Researcher: How does a small protein grip a surface where positively charged arginines sit among greasy side chains? That is the problem at this site on a Tse2 ADP-ribosyltransferase toxin domain-containing protein from leotiomyceta.

Target: MALTNRFLKSFIKVPDEIFRVNFGLVVRLREHLDPSRPPPGPFDLLTEAGKAKPRALDPATYLFPNGASMRPNSRTLQNLVRRVKGDVYIYSVPAGTEIPEHLILVHEFRDHFSLQARREMTVEELNTQITDFLTTKGHCFAREQWLQEYPHATYFWK

Starting 63-residue minibinder: MSKEDLKLVEKVFKIVFEEYQKNGMSYEAQYELFYKKQKENGSKLNDDEIEEEFEFQLGLVWL

Here is the predicted structure of the unmutated complex.
Amino acid sequence: MALTNRFLKSFIKVPDEIFRVNFGLVVRLREHLDPSRPPPGPFDLLTEAGKAKPRALDPATYLFPNGASMRPNSRTLQNLVRRVKGDVYIYSVPAGTEIPEHLILVHEFRDHFSLQARREMTVEELNTQITDFLTTKGHCFAREQWLQEYPHATYFWK
Amino acid sequence: MSKEDLKLVEKVFKIVFEEYQKNGMSYEAQYELFYKKQKENGSKLNDDEIEEEFEFQLGLVWL
């Protein structure tokens, strides 16, 4: 095997319509602070001194998770929207949408994508950048509205 | 999927996720361990359903 990359591909334009299931309207990524200890629970990125790191710029040493999870309209996304509990909204972003200069979209595995920092920034800055992107370039659906517009998976992989 | 099947999915996923947190694991290794433990504990899910439930549980962690 000649491949050394730890993710499949990165993008500066959205390759397929892509979605984020978000609790509430604001992106609030969960940090893990200390790589020498197991995280206390699920997390979205490992920070260093409070900073998100542009790990996708070094594919051979990339470590997931490192950003805001996104998915195309896959079976997993359908299941998540139907089954996840709480106050969720679904942001859609059309295929072809330009990714802001300070962000990058990473295809990590299967149907899992991640919108990440392309430069070092605080998690607060990253949350703001991603929330601004989703709200200005995307469209926000309530759960039931989304299911009406997207009643079946259309993205298949393997 | 029965309530018993769902409880087994959640129980086994917790074991796999804890192993991932302790030792690191590739996606494939996590799925293989999940599948093995589902079968060992008498899961009634077929192979496609096991994979689908693994994907769902993983999605709950990294929405």
């Amino acid at each position: 095997m000649a491949l050394t990359n730890r993710f499949l591909k990165s993008f500066i334009k959205v390759p397929d319509e892509i979605f984020r299931v978000n609790f509430g309207l604001v992106v609030r990524l969960r940090e893990h602070l200390d790589p020498s200890r197991p995280p206390p629970g699920p997390f979205d990125l490992l920070t260093e001194a409070g900073k998100a790191k542009p790990r996708a710029l070094d594919p051979a040493t990339y470590l997931f998770p490192n950003g805001a999870s996104m998915r195309p309209n896959s079976r997993t996304l359908q299941n998540l929207v139907r089954r996840v509990k709480g106050d969720v909204y679904i942001y859609s972003v059309p295929a072809g949408t330009e990714i802001p200069e300070h962000l990058i979209l990473v295809h990590e595995f299967r149907d899992h994508f991640s919108l990440q920092a392309r430069r070092e920034m605080t998690v607060e800055e990253l949350n703001t950048q991603i929330t601004d992107f989703l709200t200005t370039k995307g469209h926000c659906f309530a759960r039931e509205q989304w299911l009406q517009e997207y009643p079946h998976a259309t993205y298949f992989w393997k | 999927m029965s309530k018993e099947d769902l409880k087994l999915v959640e129980k086994v996923f917790k074991i796999v996720f804890e192993e991932y947190q302790k030792n690191g694991m590739s996606y494939e290794a996590q799925y293989e361990l999940f599948y093995k433990k589902q079968k060992e504990n008498g899961s009634k899910l077929n192979d496609d359903e096991i994979e689908e439930e693994f994907e769902f549980q993983l999605g709950l962690v990294w929405l």

Modeller: Every structure and outcome here is computed, not measured. The binder starts out relying mostly on its third helix, offering both acidic and hydrophobic side chains. Swapped residues are always the binder's, and the partners they touch are the target's.

Researcher: The first design has glutamine in place of both Met1 and Phe17, which graze Arg83 and Pro42 respectively, and isoleucine in place of Glu51, which salt-bridges Arg110. Might it bind more poorly?

Modeller: No, predicted binding is similar. Neither glutamine keeps a contact and Ile51 only brushes Arg110, so that bridge seems dispensable. The starting design remains our reference.

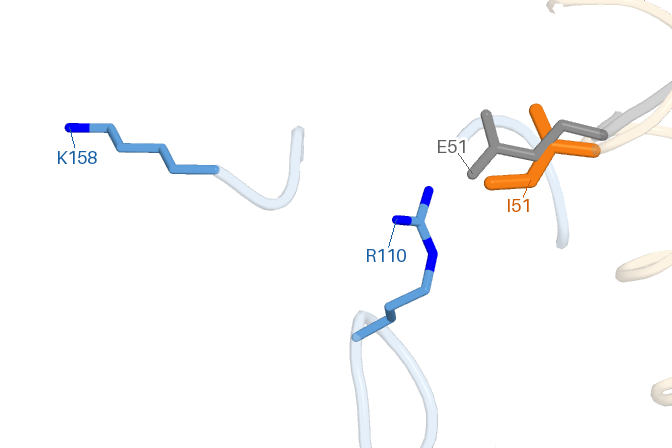
Isoleucine in place of Glu51, with the old side chain gray, the new one orange, and target Arg110 and Lys158 blue. Only one of the repeated predictions is pictured each time, with dashes for its possible hydrogen bonds; the text goes by what most predictions agree on, which may be fewer bonds.

Researcher: Leu60 rests on Val84. Does phenylalanine in its place strengthen or weaken binding?

Modeller: Neither, by prediction. The ring reaches Phe23, Leu80 and Val84, but the pose shifts and binder Glu52 loses its bridge to Arg75, perhaps cancelling the gain.

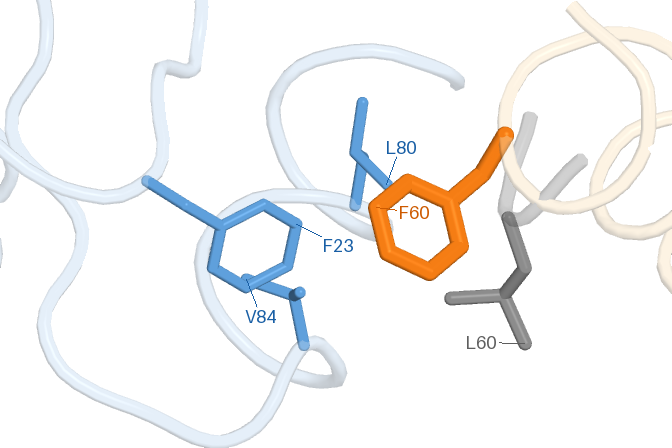
Phenylalanine in place of Leu60, with target Phe23, Leu80 and Val84.

Researcher: Evaluate tryptophan in place of Glu52, which engages Arg75 and Asn79, with glutamine in place of Glu55, which touches Thr76 and bridges Arg110.

Modeller: It probably matches the reference. In a different pose, Trp52 lies against Asn79, Leu80 and Arg83, and Gln55 hydrogen-bonds to Arg71, possibly offsetting the lost bridges.

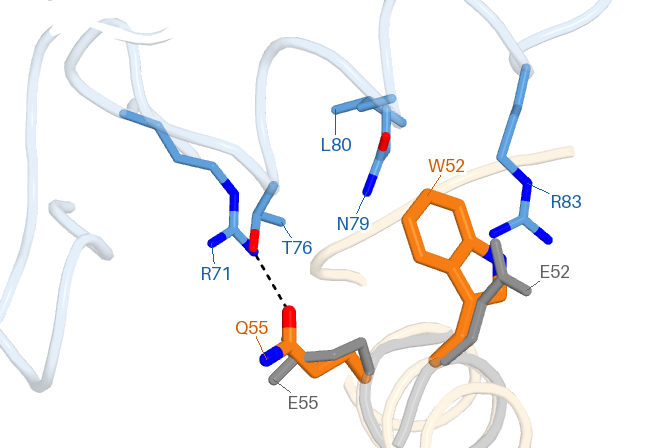
Tryptophan in place of Glu52 and glutamine in place of Glu55, the old binder overlaid on the new pose, with target Arg71, Asn79 and Arg83.

Researcher: Tell me whether binding changes with leucine in place of Glu51, Arg110's partner, and glutamate in place of Leu60, Val84's neighbour.

Modeller: It isn't predicted to. Leu51 still leans on Arg110, while Glu60 just skims Leu80. Both positions seem tolerant.

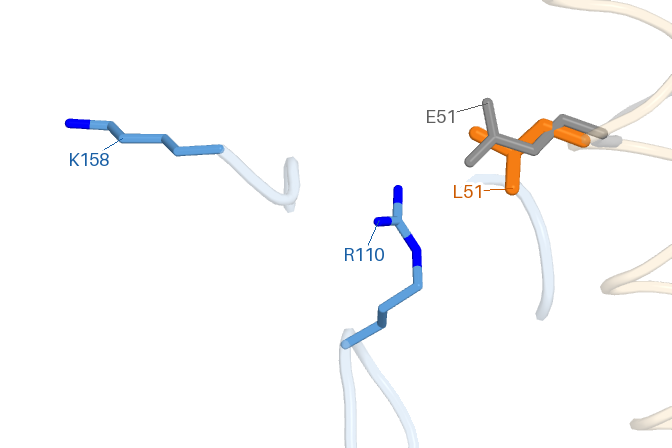
Leucine in place of Glu51, with target Arg110 and Lys158.

Researcher: Gly59 lightly touches Arg71 and Leu80. Does isoleucine in its place improve binding?

Modeller: No, predicted binding worsens, and no reliable pose emerges. There may be too little room for a branched side chain.

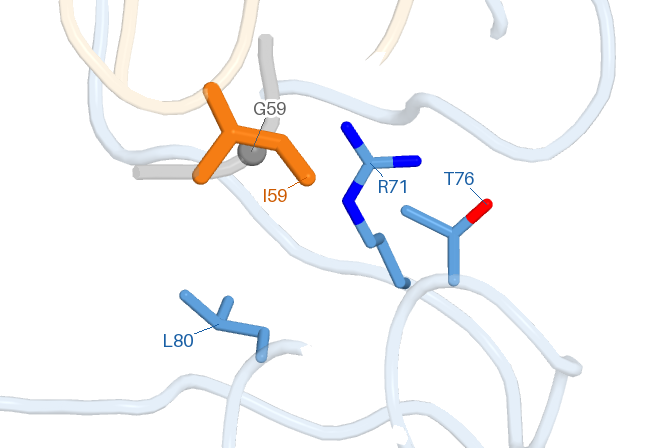
Isoleucine in place of Gly59, with target Arg71, Thr76 and Leu80.

Researcher: Does phenylalanine in place of that same Gly59 strengthen the hold?

Modeller: No, the modelled hold weakens. The ring meets Leu80, but the binder shifts and its Phe56 leaves Asn79, again suggesting crowding.

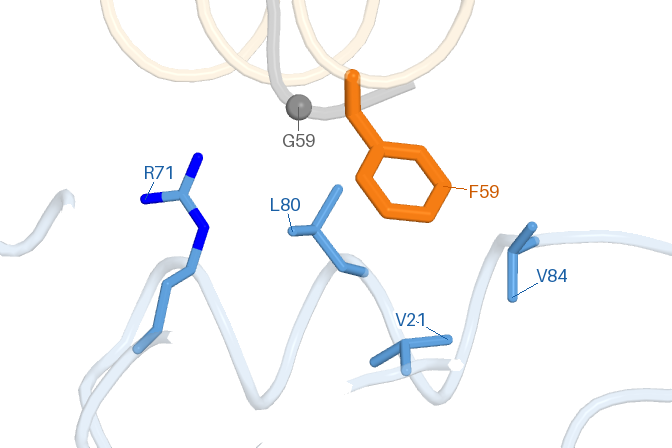
Phenylalanine in place of Gly59, with target Arg71, Leu80 and Val84.

Researcher: Take glutamate in place of Leu6, leucine in place of Phe17 and phenylalanine in place of Leu60. The originals graze Arg83, brush Pro42 and rest on Val84, respectively. Might binding suffer?

Modeller: Yes, poorer binding is expected. The pose is too uncertain for contacts to explain why.

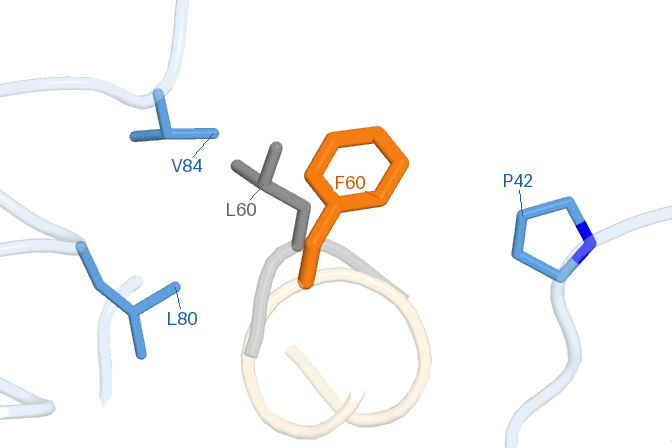
Phenylalanine in place of Leu60, with target Pro42, Leu80 and Val84.

Researcher: Glu51 bridges Arg110, while Trp62 covers Phe64 and Pro65 and hydrogen-bonds to Phe43 and Ser69. Does aspartate in place of Glu51, with glutamine in place of Trp62, strengthen or weaken binding?

Modeller: It is predicted to strengthen it, and this becomes the reference. Asp51 keeps the bridge, and Gln62 hydrogen-bonds to Arg71 and His112. An amide may suit those polar neighbours, though neither swap can be credited alone.

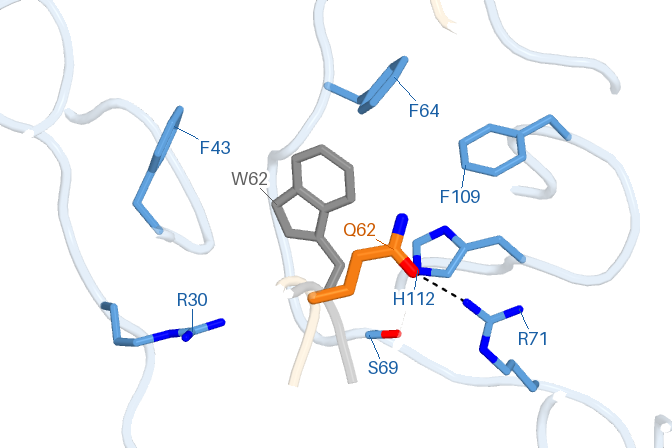
Glutamine in place of Trp62, with target Phe43, Phe64, Arg71 and His112.

Researcher: Evaluate glutamate in place of Leu6, valine in place of Gly24 and serine in place of Tyr27. Leu6 grazes Arg83, Gly24 has no steady partner, and Tyr27 lies against Phe109 and Arg110, hydrogen-bonding to the latter.

Modeller: It probably underperforms the reference. Glu6 makes no lasting contact, Val24 skims target Leu63, and Ser27 keeps only Phe109. Losing the ring may contribute.

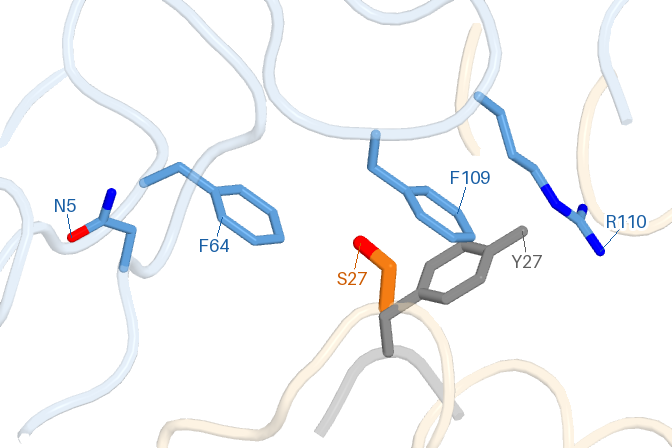
Serine in place of Tyr27, with target Phe109 and Arg110.

Researcher: Phe17 now sits against Pro42. Tell me whether leucine in its place affects binding.

Modeller: Not appreciably, in the predictions. Leu17 loses that contact, suggesting it contributes little.

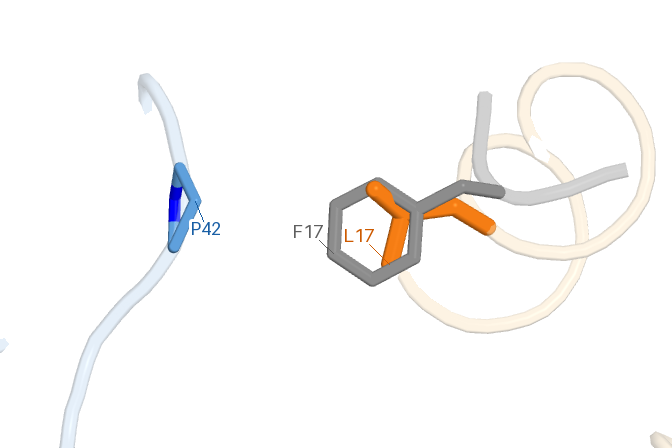
Leucine in place of Phe17, with target Pro42.

Researcher: Tyr20 has no steady partner. Does tryptophan in its place improve binding?

Modeller: No, computed binding is worse. Trp20 gains Phe64 and Pro65, while binder Gln21 loses its hydrogen bond to Gly41. The contacts don't clearly explain the decline.

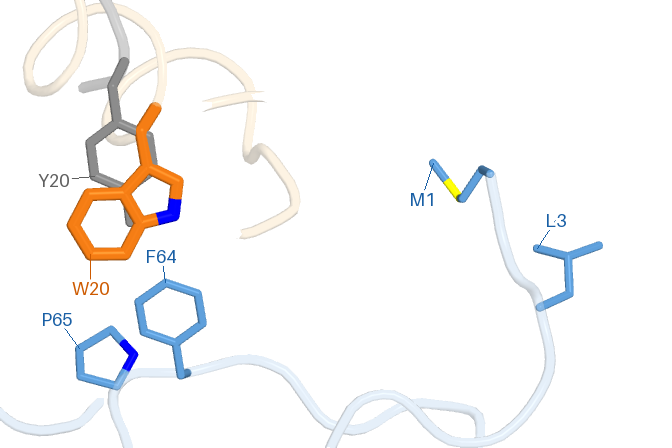
Tryptophan in place of Tyr20, with target Phe64 and Pro65.

Researcher: Glu53 bridges Arg83, and Gly59 still grazes Arg71 and Leu80. Does serine in place of Glu53, with asparagine in place of Gly59, strengthen the hold?

Modeller: No, predicted binding is far weaker, with no dependable pose. Crowding at position 59 fits the earlier designs, and removing the acid may compound it.

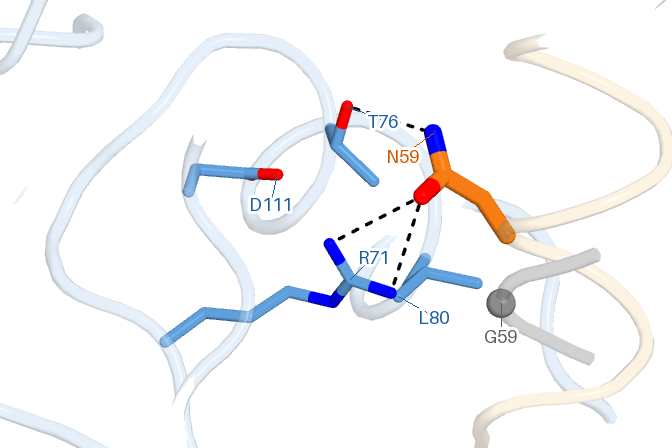
Asparagine in place of Gly59, with target Arg71, Leu80 and Asp111.

Researcher: Phe56 spans Asn79, Leu80 and Arg83, and Gln62 engages Arg71 and His112. Might glutamine in place of Phe56, with tyrosine in place of Gln62, bind more poorly?

Modeller: Yes, that is expected. The pose shifts, Gln56 retains only Asn79, and Tyr62 contacts Phe64 and Ser69 instead. Lost packing and lost hydrogen bonds could both matter.

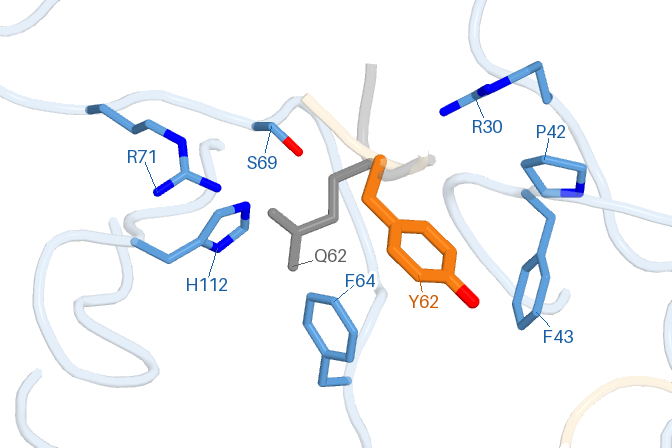
Tyrosine in place of Gln62, with target Phe64, Ser69, Arg71 and His112.

Researcher: Does histidine in place of Tyr27, which contacts Phe109 and Arg110, strengthen or weaken binding?

Modeller: It is predicted to strengthen it greatly, giving a new reference. His27 touches both partners without the hydrogen bond, and binder Gln62 gains a backbone hydrogen bond to Ser69. The smaller ring may seat better, though the contacts hardly explain so large a gain.

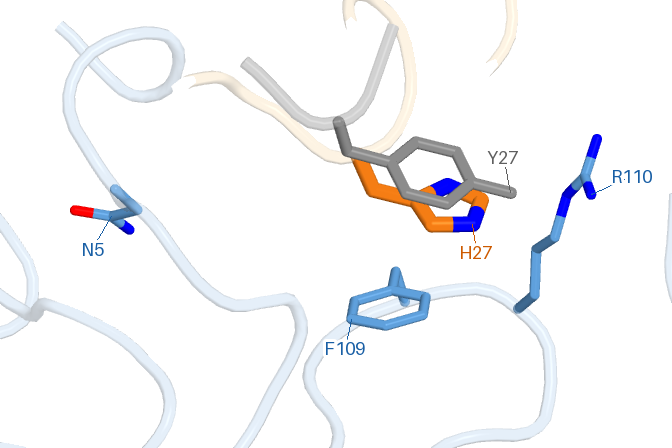
Histidine in place of Tyr27, with target Phe109 and Arg110.

Researcher: Evaluate glycine in place of Tyr20, tyrosine in place of His27 and aspartate in place of Glu55. Tyr20 now holds Phe64, His27 touches Phe109 and Arg110, and Glu55 bridges Arg110 near target Asp111.

Modeller: It probably underperforms the reference. Gly20 loses Phe64, Tyr27 regains its hydrogen bond, and Asp55 keeps the bridge. Undoing the histidine swap likely hurts, and glycine may loosen the first helix.

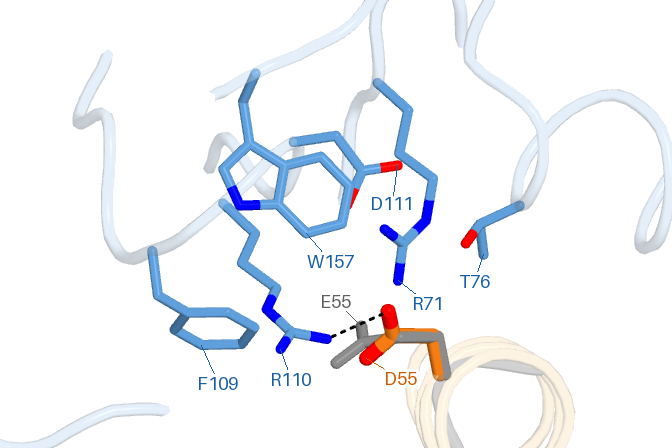
Aspartate in place of Glu55, with target Thr76, Arg110 and Asp111.

Researcher: Tell me whether methionine in place of Phe56, against Asn79, Leu80 and Arg83, affects binding.

Modeller: It seems to: predicted binding weakens sharply. Met56 has the same partners, so the cause may be shape, with a flexible chain filling the space less well than a flat ring.

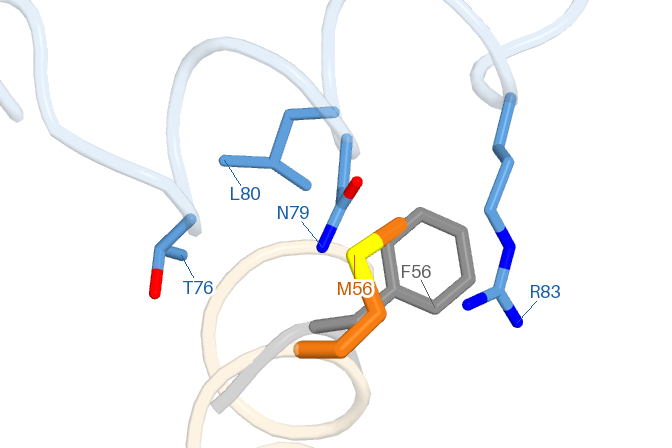
Methionine in place of Phe56, with target Asn79, Leu80 and Arg83.

Researcher: Consider aspartate in place of Glu55, tyrosine in place of Phe56 and alanine in place of Val61. The originals contact Thr76 and Arg110, the Leu80 patch, and Arg30 and Pro42, respectively. Does binding improve?

Modeller: Yes, by prediction, and all three swaps enter the reference. Those contacts persist, and binder Glu28 and Phe54 now reach Phe109. The shorter acid may ease repulsion from target Asp111, but its contribution isn't isolated.

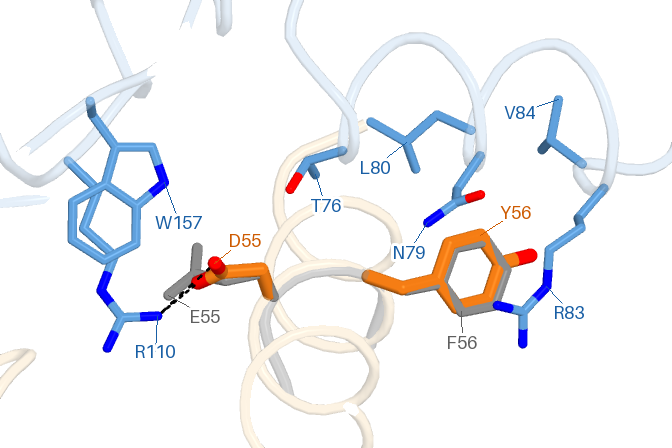
Aspartate in place of Glu55 and tyrosine in place of Phe56, with target Thr76, Leu80, Arg83 and Arg110.

Researcher: His27 now touches Phe64, Glu108 and Phe109, and Asp55 bridges Arg110. Does tyrosine in place of His27, with glutamate in place of Asp55, strengthen the hold?

Modeller: No, modelled binding weakens. Tyr27 hydrogen-bonds to Arg110, Glu55 approaches Asp111 again, and binder Glu28 and Phe54 leave Phe109. Repulsion and lost packing may both contribute.

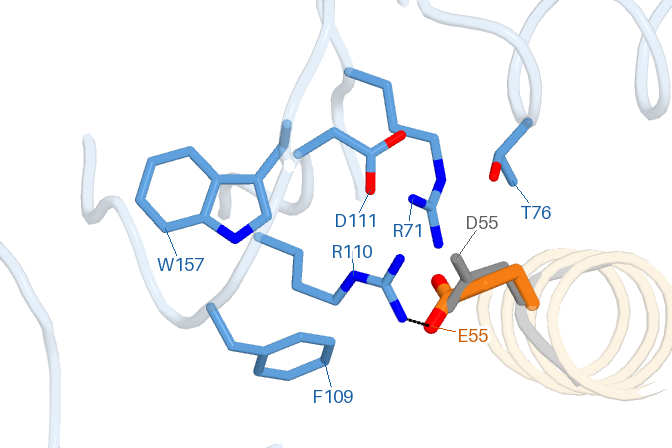
Glutamate in place of Asp55, with target Thr76, Arg110 and Asp111.

Researcher: Which design is best overall?

Modeller: The one carrying His27, Asp51, Asp55, Tyr56, Ala61 and Gln62. It is predicted to bind far better than the start, with a confidently modelled interface.

Its sequence: MSKEDLKLVEKVFKIVFEEYQKNGMSHEAQYELFYKKQKENGSKLNDDEIDEEFDYQLGLAQL

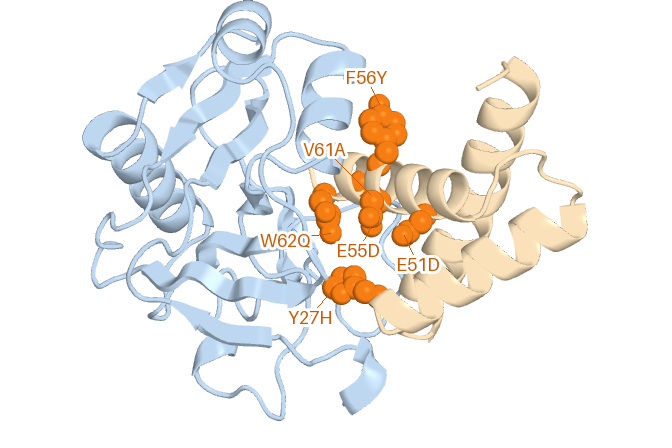
The final complex, target pale blue and binder pale orange, with side chains that differ from the start as orange spheres.

Researcher: What does this target want from a binder?

Modeller: The predictions favor an acidic third helix, with Asp51 and Asp55 facing target Arg110, Glu52 facing Arg75 and Glu53 facing Arg83, though not every bridge seems essential. They favor an aromatic ring at binder position 56 against the Leu80 patch, glycine at 59, and histidine at 27 beside Phe109. Glutamine at 62, reaching Arg71 and His112, also looks suitable, although that evidence comes from combined swaps.

Binder positions 17, 51 and 60 appear more forgiving. The predictions argue against added bulk at 59, methionine at 56, tryptophan at 20 and a return to tyrosine at 27. Throughout, fit seems to matter more than simply touching more of the target.